# Mutating a nanobody against an Embleya PpiC domain-containing protein

Target, a PpiC domain-containing protein from Embleya: MIDNSVTALGPGAPGGDDPGATMSDALEYHVLHIAVETESEGRAILDELARDPGRFGELARKRSKDPLSAAKGGDLGWGQEDDYADAFAEALVALRPGRVSDLVPAQYGFHIIKLVDTRPARHVDED

Starting nanobody, numbered sequentially along the chain: EVQLVESGGRLVRTGGSLRLSCAASGRTLSNFSMGWFRQAPGKEREVVAAISGNGRETWHADFVKGRFTISRDNAKNTVYLQMNSLKPEDTAVYYCAAWNVLGDDGFTYYWGQGTQVTVSS

Predicted structure:
């Protein structure tokens, strides 16, 4: 929760420089993906998801080229922004929970990304 | 830099067994997924089995289920494919691969040069 009002907190408050001060600006993301080799395959999957958004897991199991996550309906688990390649991360942080990205290029193909949920990072470790 | 070197491919009879090894070097791969792919002449490369970096999750293609088992030994930086009940259709060049979907390189595979497996009647 960002609070833009002047805070009456004592001098021990966390020392953020942002006037809207968040306690932590790090998030974890619960991410699913479908990896495909070609743009045309990725577009076909996106068209199917537009018609039936509940099919993400099924399509991942059947069509994804990442076999470990495919077996789990595309599930990559929880991660932080810096855990992902730049193009993947850029697309991921632009999503709201429940939403699916457009095609995201990779070196050898494309991702379709679904953001399931976010949560505050378990801690910000300054040590 | 990742370097992968496969070994263990040879001629075996139908019903036989074979163990492939893939030694990795150049960097620590304990956070990389690894797997085995195969390619028969004139066919596209296809995934056979995959294993997570910590070794706790595995996946096997339906065409090898119950016959092949992937494993890894992170202390030796090596992934294995135990191949049992071999069939002539298993004849192919087998490639080891490593990838890390979460890394700076994006979703990319590092490939070995392959090892030939031939299964005779």
């Amino acid at each position: 929760m960002i609070d833009n009002s002047v805070t009456a907190l004592g001098p021990g408050a966390p020392g953020g420089d942002d006037p809207g001060a968040t306690m932590s600006d790090a998030l974890e993301y619960h991410v699913l993906h479908i990896a495909v080799e070609t743009e045309s395959e990725g577009r076909a999957i996106l068209d199917e998801l537009a018609r039936d958004p509940g099919r993400f897991g099924e399509l991942a199991r059947k069509r994804s080229k990442d076999p470990l996550s495919a077996a789990k309906g595309g599930d990559l688990g929880w991660g932080q922004e810096d855990d992902y390649a730049d193009a993947f991360a850029e697309a991921l942080v632009a999503l709201r929970p429940g939403r699916v990205s457009d095609l995201v290029p990779a070196q050898y193909g494309f991702h379709i990304i679904k953001l399931v949920d976010t949560r505050p990072a378990r801690h910000v470790d300054e040590d | 830099e990742v370097q992968l070197v496969e070994s263990g491919g040879r001629l075996v009879r139908t019903g036989g067994s074979l163990r492939l090894s893939c030694a990795a070097s150049g960097r620590t791969l304990s956070n990389f997924s690894m797997g085995w792919f195969r390619q028969a002449p004139g066919k596209e490369r296809e995934v056979v089995a995959a294993i997570s970096g910590n070794g706790r999750e595995t996946w096997h293609a339906d065409f090898v289920k119950g016959r092949f088992t992937i494993s890894r030994d992170n202390a030796k930086n090596t992934v294995y494919l135990q191949m049992n009940s071999l069939k002539p259709e298993d004849t192919a060049v087998y490639y080891c691969a490593a990838w890390n979907v979460l890394g700076d390189d994006g979703f990319t595979y590092y490939w070995g040069q392959g090892t030939q497996v031939t299964v005779s009647s």

None of these binders has been made or assayed, and all structures and binding effects are predictions.

## W59->L/L102->N/T108->Y/Y109->Q

The first candidate, W59->L/L102->N/T108->Y/Y109->Q, is predicted to diminish binding relative to the starting design. In the starting binder, W59 in CDR2 rests on target P67 and A71, and L102 in CDR3 on target Y84. Binder T108 hydrogen-bonds to target Q107 and touches target Y108, while binder Y109 hydrogen-bonds to the backbone of target K65. The candidate cannot be placed reliably, so the cost may lie in lost packing, lost hydrogen bonds or both.

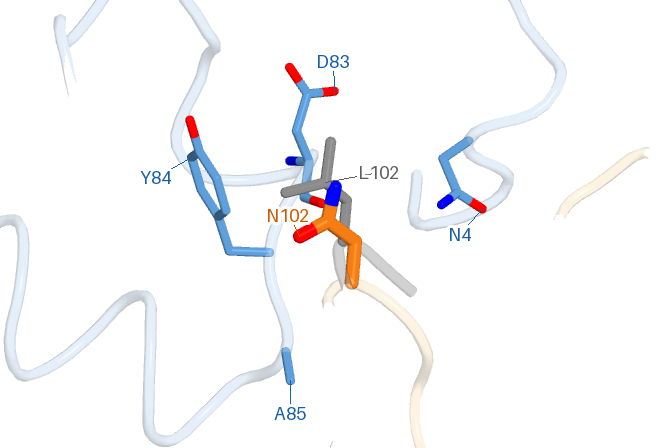
Binder L102->N, with the old side chain in gray, the new one in orange, and target D83, Y84 and A85 in blue. In every panel, a dashed line is a polar contact in that particular model; a bond that most other predictions lack is treated as absent in the text.

## S52->W/V101->Y/L102->V/D105->N

With S52->W/V101->Y/L102->V/D105->N, the modelled interaction gets much weaker. Binder V101 and L102 originally sit against target H33 and Y84, whereas binder S52 and D105 only graze target L68 and Q107. No dependable pose emerges afterward. The large new aromatic rings may crowd the interface, though no single mutation can be blamed.

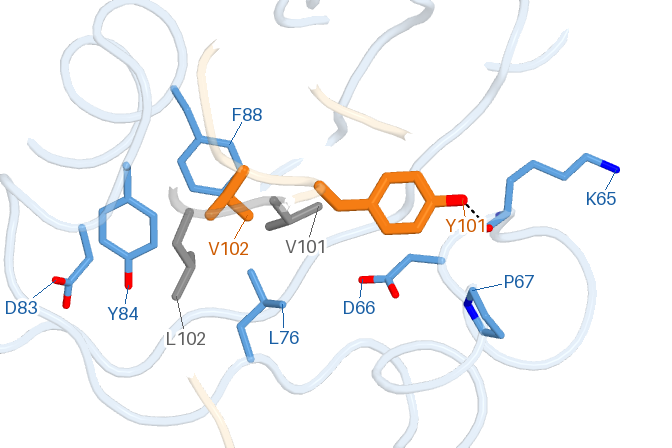
Binder V101->Y/L102->V with target D66, P67, L76, Y84 and F88.

## A50->Y/T58->V

Predicted affinity for the CDR2 pair A50->Y/T58->V is far lower. The methyl group of binder A50 lies against target L68, which binder T58 only brushes. The new contacts are uncertain, but a tyrosine ring plausibly needs more room than this spot offers.

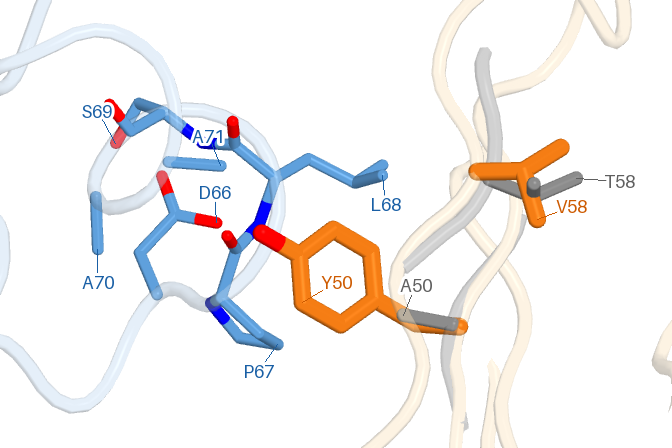
Binder A50->Y/T58->V, overlaid on the earlier pose, with target P67, L68 and A71.

## A50->V

On its own, A50->V is predicted to diminish binding. Valine keeps the nonpolar character that suits target L68 and adds just two methyl groups, yet the binder no longer settles into a clear pose. Together with the tyrosine candidate, this suggests that binder position 50 has little room to spare.

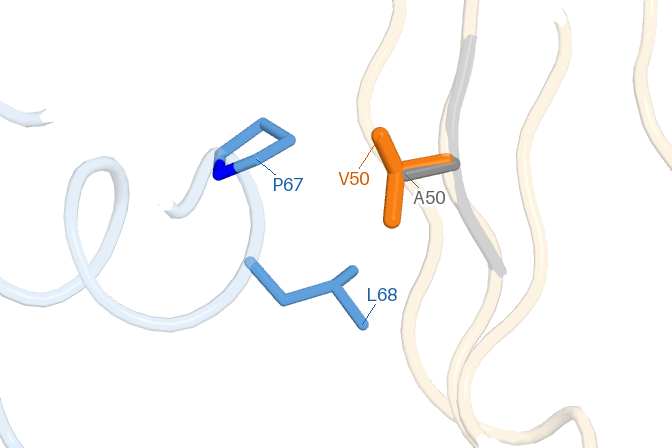
Binder A50->V, overlaid on the earlier pose, beside target P67 and L68.

## E57->H/G103->L/D104->L/Y109->F

The combination E57->H/G103->L/D104->L/Y109->F weakens the modelled interaction, and its pose is unresolved. Histidine lacks the negative charge that lets binder E57 form a salt bridge with target K72. Phenylalanine lacks the hydroxyl through which binder Y109 bonds to the target K65 backbone. Either loss could matter, as could the leucines replacing binder G103 and D104, which only skim target A85.

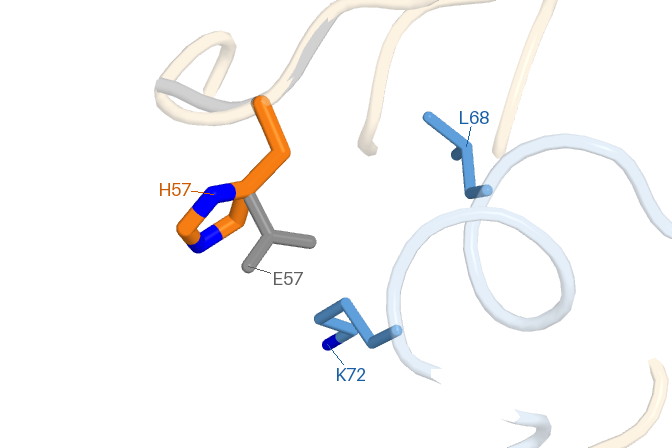
Binder E57->H, overlaid on the earlier pose, with target L68 and K72.

## F107->S

The CDR3 mutation F107->S lowers predicted affinity. The ring of binder F107 nestles among target A35, K65, D66 and H111. Serine is small and polar, so it probably leaves that surface uncovered, although there is no trustworthy pose to confirm this.

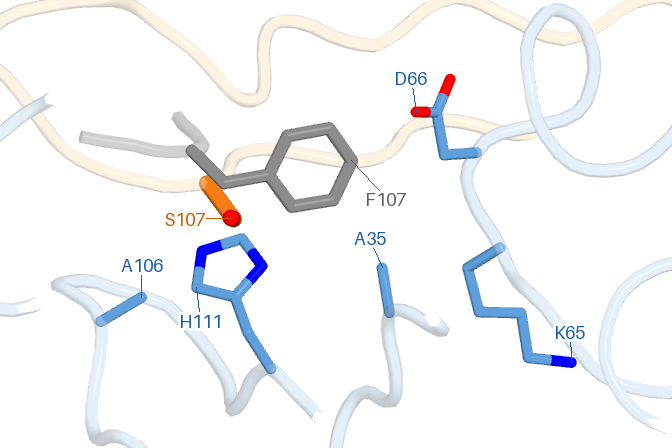
Binder F107->S among target A35, K65, D66 and H111.

## S33->M/G106->D

Pairing S33->M with G106->D is predicted to diminish binding sharply. Binder S33 in CDR1 and G106 in CDR3 make only glancing contact with target L68 and A85, respectively, and the candidate has no reliable placement. The contacts therefore do not explain the drop. Small residues may be needed here for clearance or loop shape.

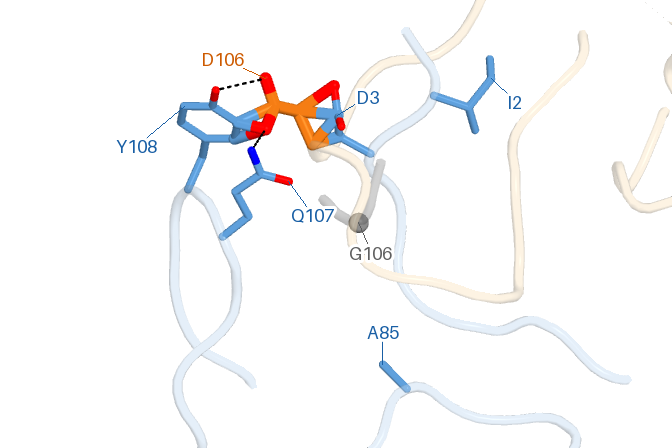
Binder G106->D with target A85, Q107 and Y108.

## I51->P

After I51->P, the modelled interaction gets weaker. Binder I51 hardly reaches target L68, so there is little direct contact to lose, yet the pose becomes uncertain. Proline removes a backbone hydrogen-bond donor and restricts the chain, which may distort this part of CDR2.

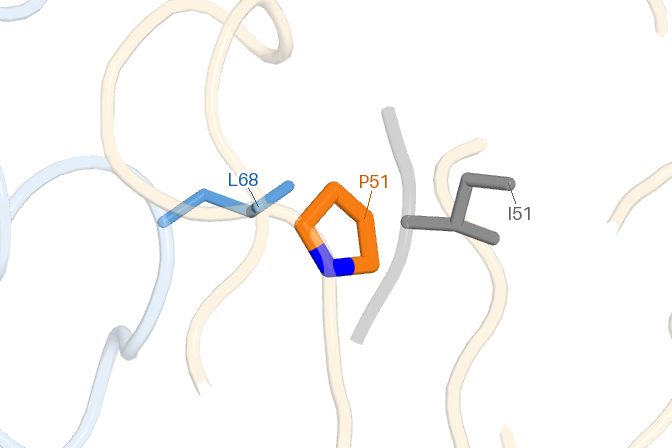
Binder I51->P, overlaid on the earlier pose, next to target L68.

## E57->D

The mutation E57->D leaves predicted affinity about the same. Aspartate is one methylene group shorter than glutamate but still forms the salt bridge with target K72. Charge seems to matter more than reach at this CDR2 position. With no clear gain, the binder keeps E57.

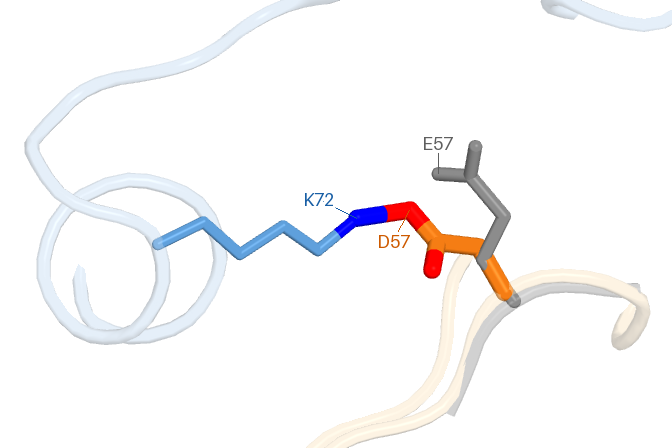
Binder E57->D and target K72, with the old binder overlaid on the new pose.

## I51->Y/T58->L/L102->M/D105->H

With I51->Y/T58->L/L102->M/D105->H, the modelled interaction is essentially unchanged. Binder M102 keeps leucine's contact with target Y84, reaches target L76 and F88, and forms a backbone hydrogen bond with target A85. Binder W59 also gains target L68, while the other mutated residues make little or no contact. Extra contacts evidently do not guarantee higher predicted affinity, and the starting nanobody remains the best design so far.

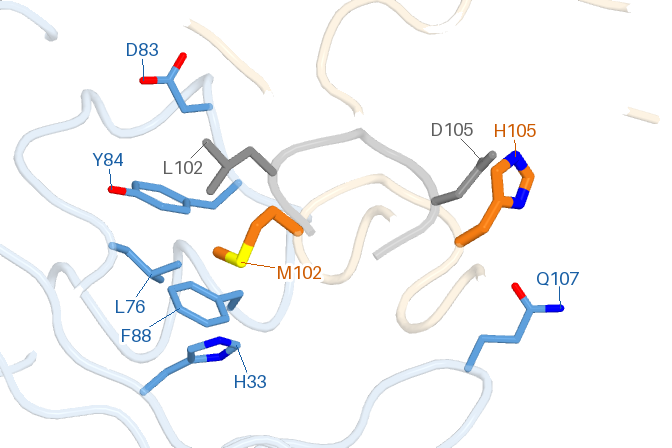
Binder L102->M/D105->H with target L76, Y84, F88 and Q107.

## T108->I

The CDR3 mutation T108->I is predicted to boost binding greatly. Binder T108 hydrogen-bonds to target Q107 and leans on target Y108, whereas isoleucine holds no consistent target contact.

The gains appear elsewhere. Binder W59 now meets target K72, and binder D104 touches target A85 and hydrogen-bonds to the backbone of target D86, although binder V101 leaves target H33. Replacing a polar side chain may let CDR3 settle differently, but the local contacts do not explain the improvement. This candidate becomes the best design so far.

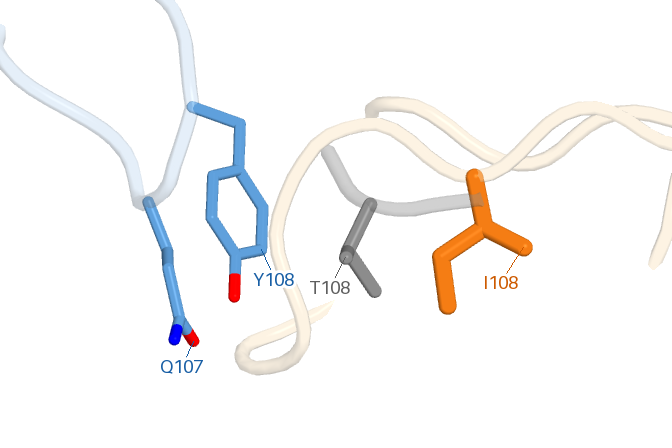
Binder T108->I beside target Q107 and Y108.

## A50->Y/S52->H/V101->N/Y109->D

Adding A50->Y/S52->H/V101->N/Y109->D to that design makes predicted affinity far lower, and no convincing pose is found. Tyrosine again replaces the small binder A50 against target L68, and nearby binder S52 grows too. Binder V101, which contacts target D66 and bonds through its backbone to target H111, turns polar. Aspartate probably cannot reproduce the packing and hydrogen bond of binder Y109 with target K65. Any of these could contribute.

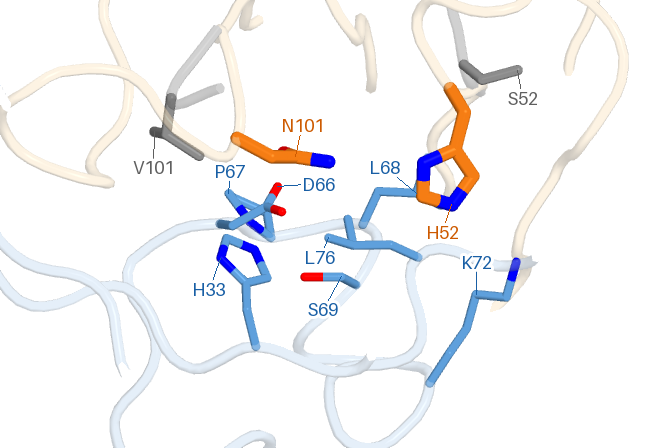
Binder S52->H/V101->N, overlaid on the earlier pose, with target H33, D66, L68 and K72.

## I51->V/S52->G/W59->Q/L102->F

The modelled interaction for I51->V/S52->G/W59->Q/L102->F is much weaker. Binder Q59 retains target A71 but loses tryptophan's contact with target K72. Binder F102 keeps target L76 and picks up target H33, giving up target F88 and the backbone hydrogen bond with target A85. Binder positions 51 and 52 still only graze target L68.

Elsewhere, binder F37, W99 and D104 lose their packing against target P67, L68 and A85, respectively. A rigid ring at binder position 102 may fit less well than leucine or methionine, and polar glutamine may be a poorer cover for the target helix.

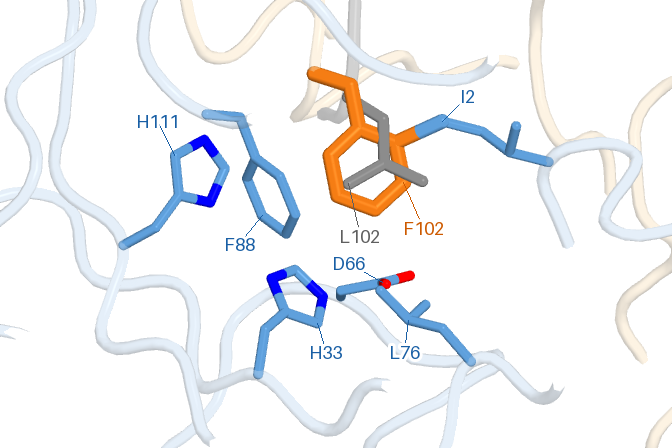
Binder L102->F with target H33, L76, F88 and H111.

## W59->M/F107->L

Together, W59->M/F107->L are predicted to boost binding. Binder M59 stays on target A71 and trades target K72 for L68. Binder L107 keeps target A35 and Y108 and exchanges target G109 and H111 for V36, E37 and K65. Its backbone hydrogen bond moves from target Q107 to Y108, and the binder D104 backbone now pairs with target Q107.

Binder framework residue V47 takes over from F37 against target P67, and binder V101 regains target H33, while binder W99 and D104 lose packing with target L68 and A85. Given the earlier serine result, binder position 107 seems to need nonpolar bulk without requiring a ring. Neither mutation is tried alone, and both are carried forward.

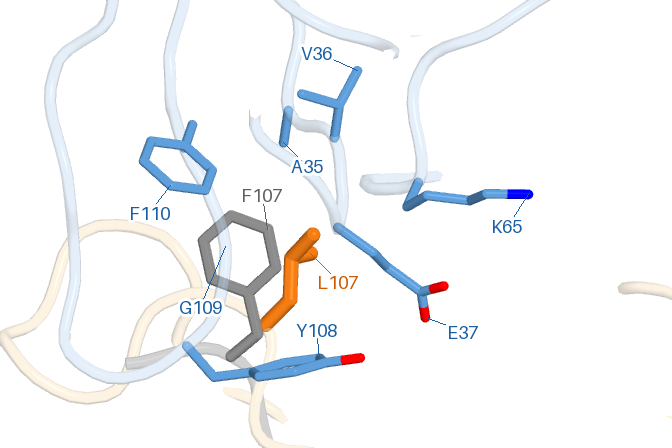
Binder F107->L with target A35, V36, E37, K65 and Y108.

## V101->L

With V101->L alone, predicted affinity is much lower than for the best design so far. Binder V101 touches target H33 and D66, but leucine keeps only H33. The losses also spread: binder M59 leaves target A71, binder L102 leaves target L76, and binder D105 loses its backbone hydrogen bond with target Y108. A slightly longer side chain appears to be enough to pry a snug interface apart.

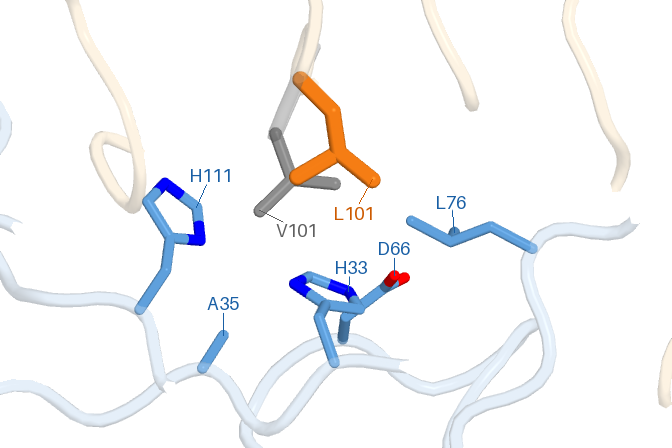
Binder V101->L among target H33, A35, D66, L76 and H111.

## E57->D/W99->K/D105->E/I108->T

The candidate E57->D/W99->K/D105->E/I108->T is predicted to diminish binding severely and cannot be positioned with confidence. It puts a charge where binder W99 covers nonpolar target P67. It also reverses the earlier favorable mutation to binder I108, which by now lies against target Q107 and Y108. These seem likelier causes than the acid swaps, since E57->D was neutral alone and binder D105 bonds to target Y108 through its backbone.

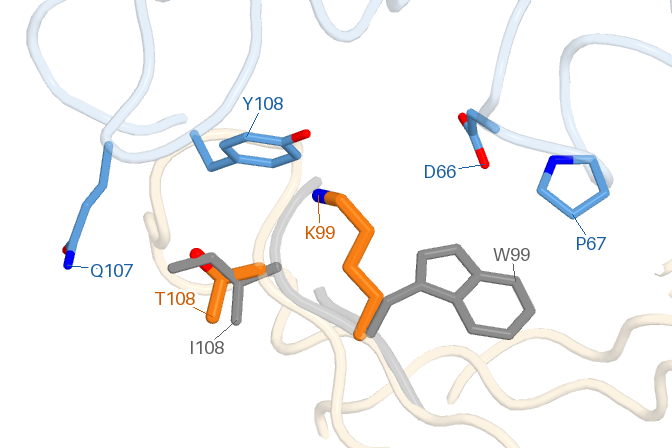
Binder W99->K/I108->T, overlaid on the earlier pose, with target D66, P67, Q107 and Y108.

## G53->P/W99->F/D105->E/I108->R

With G53->P/W99->F/D105->E/I108->R, the modelled interaction gets stronger. Binder F99 keeps an aromatic face on target P67, and binder E105 preserves the backbone hydrogen bond with target Y108. Binder R108 also lies against that tyrosine, a pairing that often suits arginine, but drops isoleucine's packing with target Q107. Binder V101 loses target H33.

Binder P53, like the glycine before it, makes no lasting contact, though it may stiffen CDR2. The contacts do not single out a cause for the gain, and all four mutations are kept.

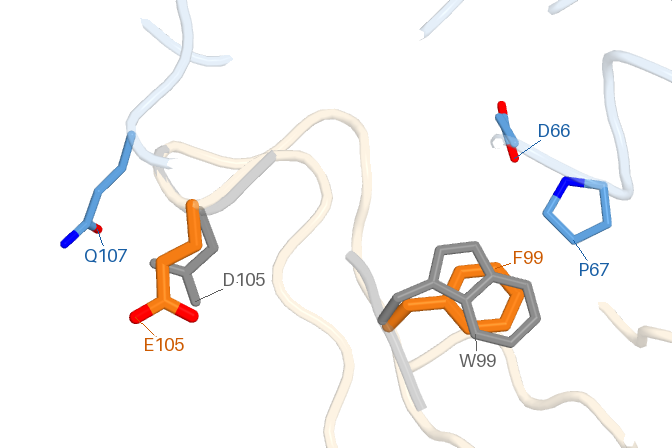
Binder W99->F/D105->E with target D66, P67 and Q107.

## The final design and what the target favors

The best design overall carries G53->P/W59->M/W99->F/D105->E/F107->L/T108->R. Its predicted affinity is far higher than that of the starting nanobody, and its interface is modelled with confidence.

Final sequence: EVQLVESGGRLVRTGGSLRLSCAASGRTLSNFSMGWFRQAPGKEREVVAAISPNGRETMHADFVKGRFTISRDNAKNTVYLQMNSLKPEDTAVYYCAAFNVLGDEGLRYYWGQGTQVTVSS

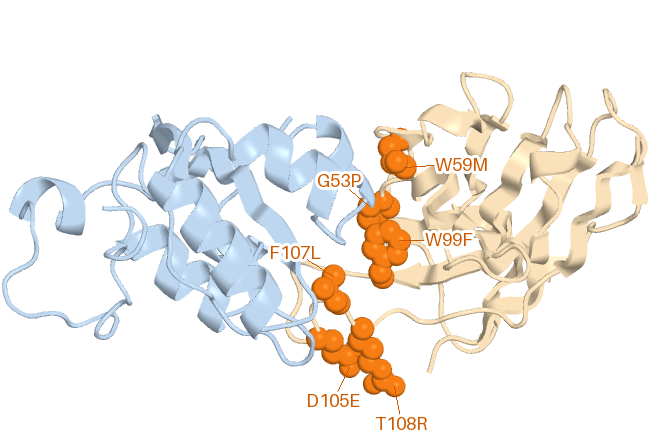
The whole final complex, with the target in pale blue, the binder in pale orange and the side chains that differ from the start as orange spheres.

The predictions favor a nonpolar cover over target P67, L68 and A71. The binder supplies it with V47, a small alanine at 50, methionine or tryptophan at 59 and an aromatic ring at 99. Beside this patch, either acidic residue at binder position 57 pairs with target K72, and binder Y109 offers a hydrogen bond to the target K65 backbone.

In the binder's CDR3, the predictions favor compact valine at 101, leucine or methionine at 102 against target L76, Y84 and F88, and a sizeable nonpolar residue at 107 near target A35. Binder positions 104, 105 and 107 pair their backbones with target Q107 and Y108, so loop shape probably matters alongside side-chain chemistry. At binder position 108, isoleucine is preferred to threonine, and arginine is accommodated in combination with other mutations.

The clearest things to avoid in the binder are extra bulk at 50 or 101, proline at 51 and serine at 107, each of which lowers predicted affinity on its own. A charge at 99 and a ring at 102 also look unfavorable, though that evidence comes only from combined mutations.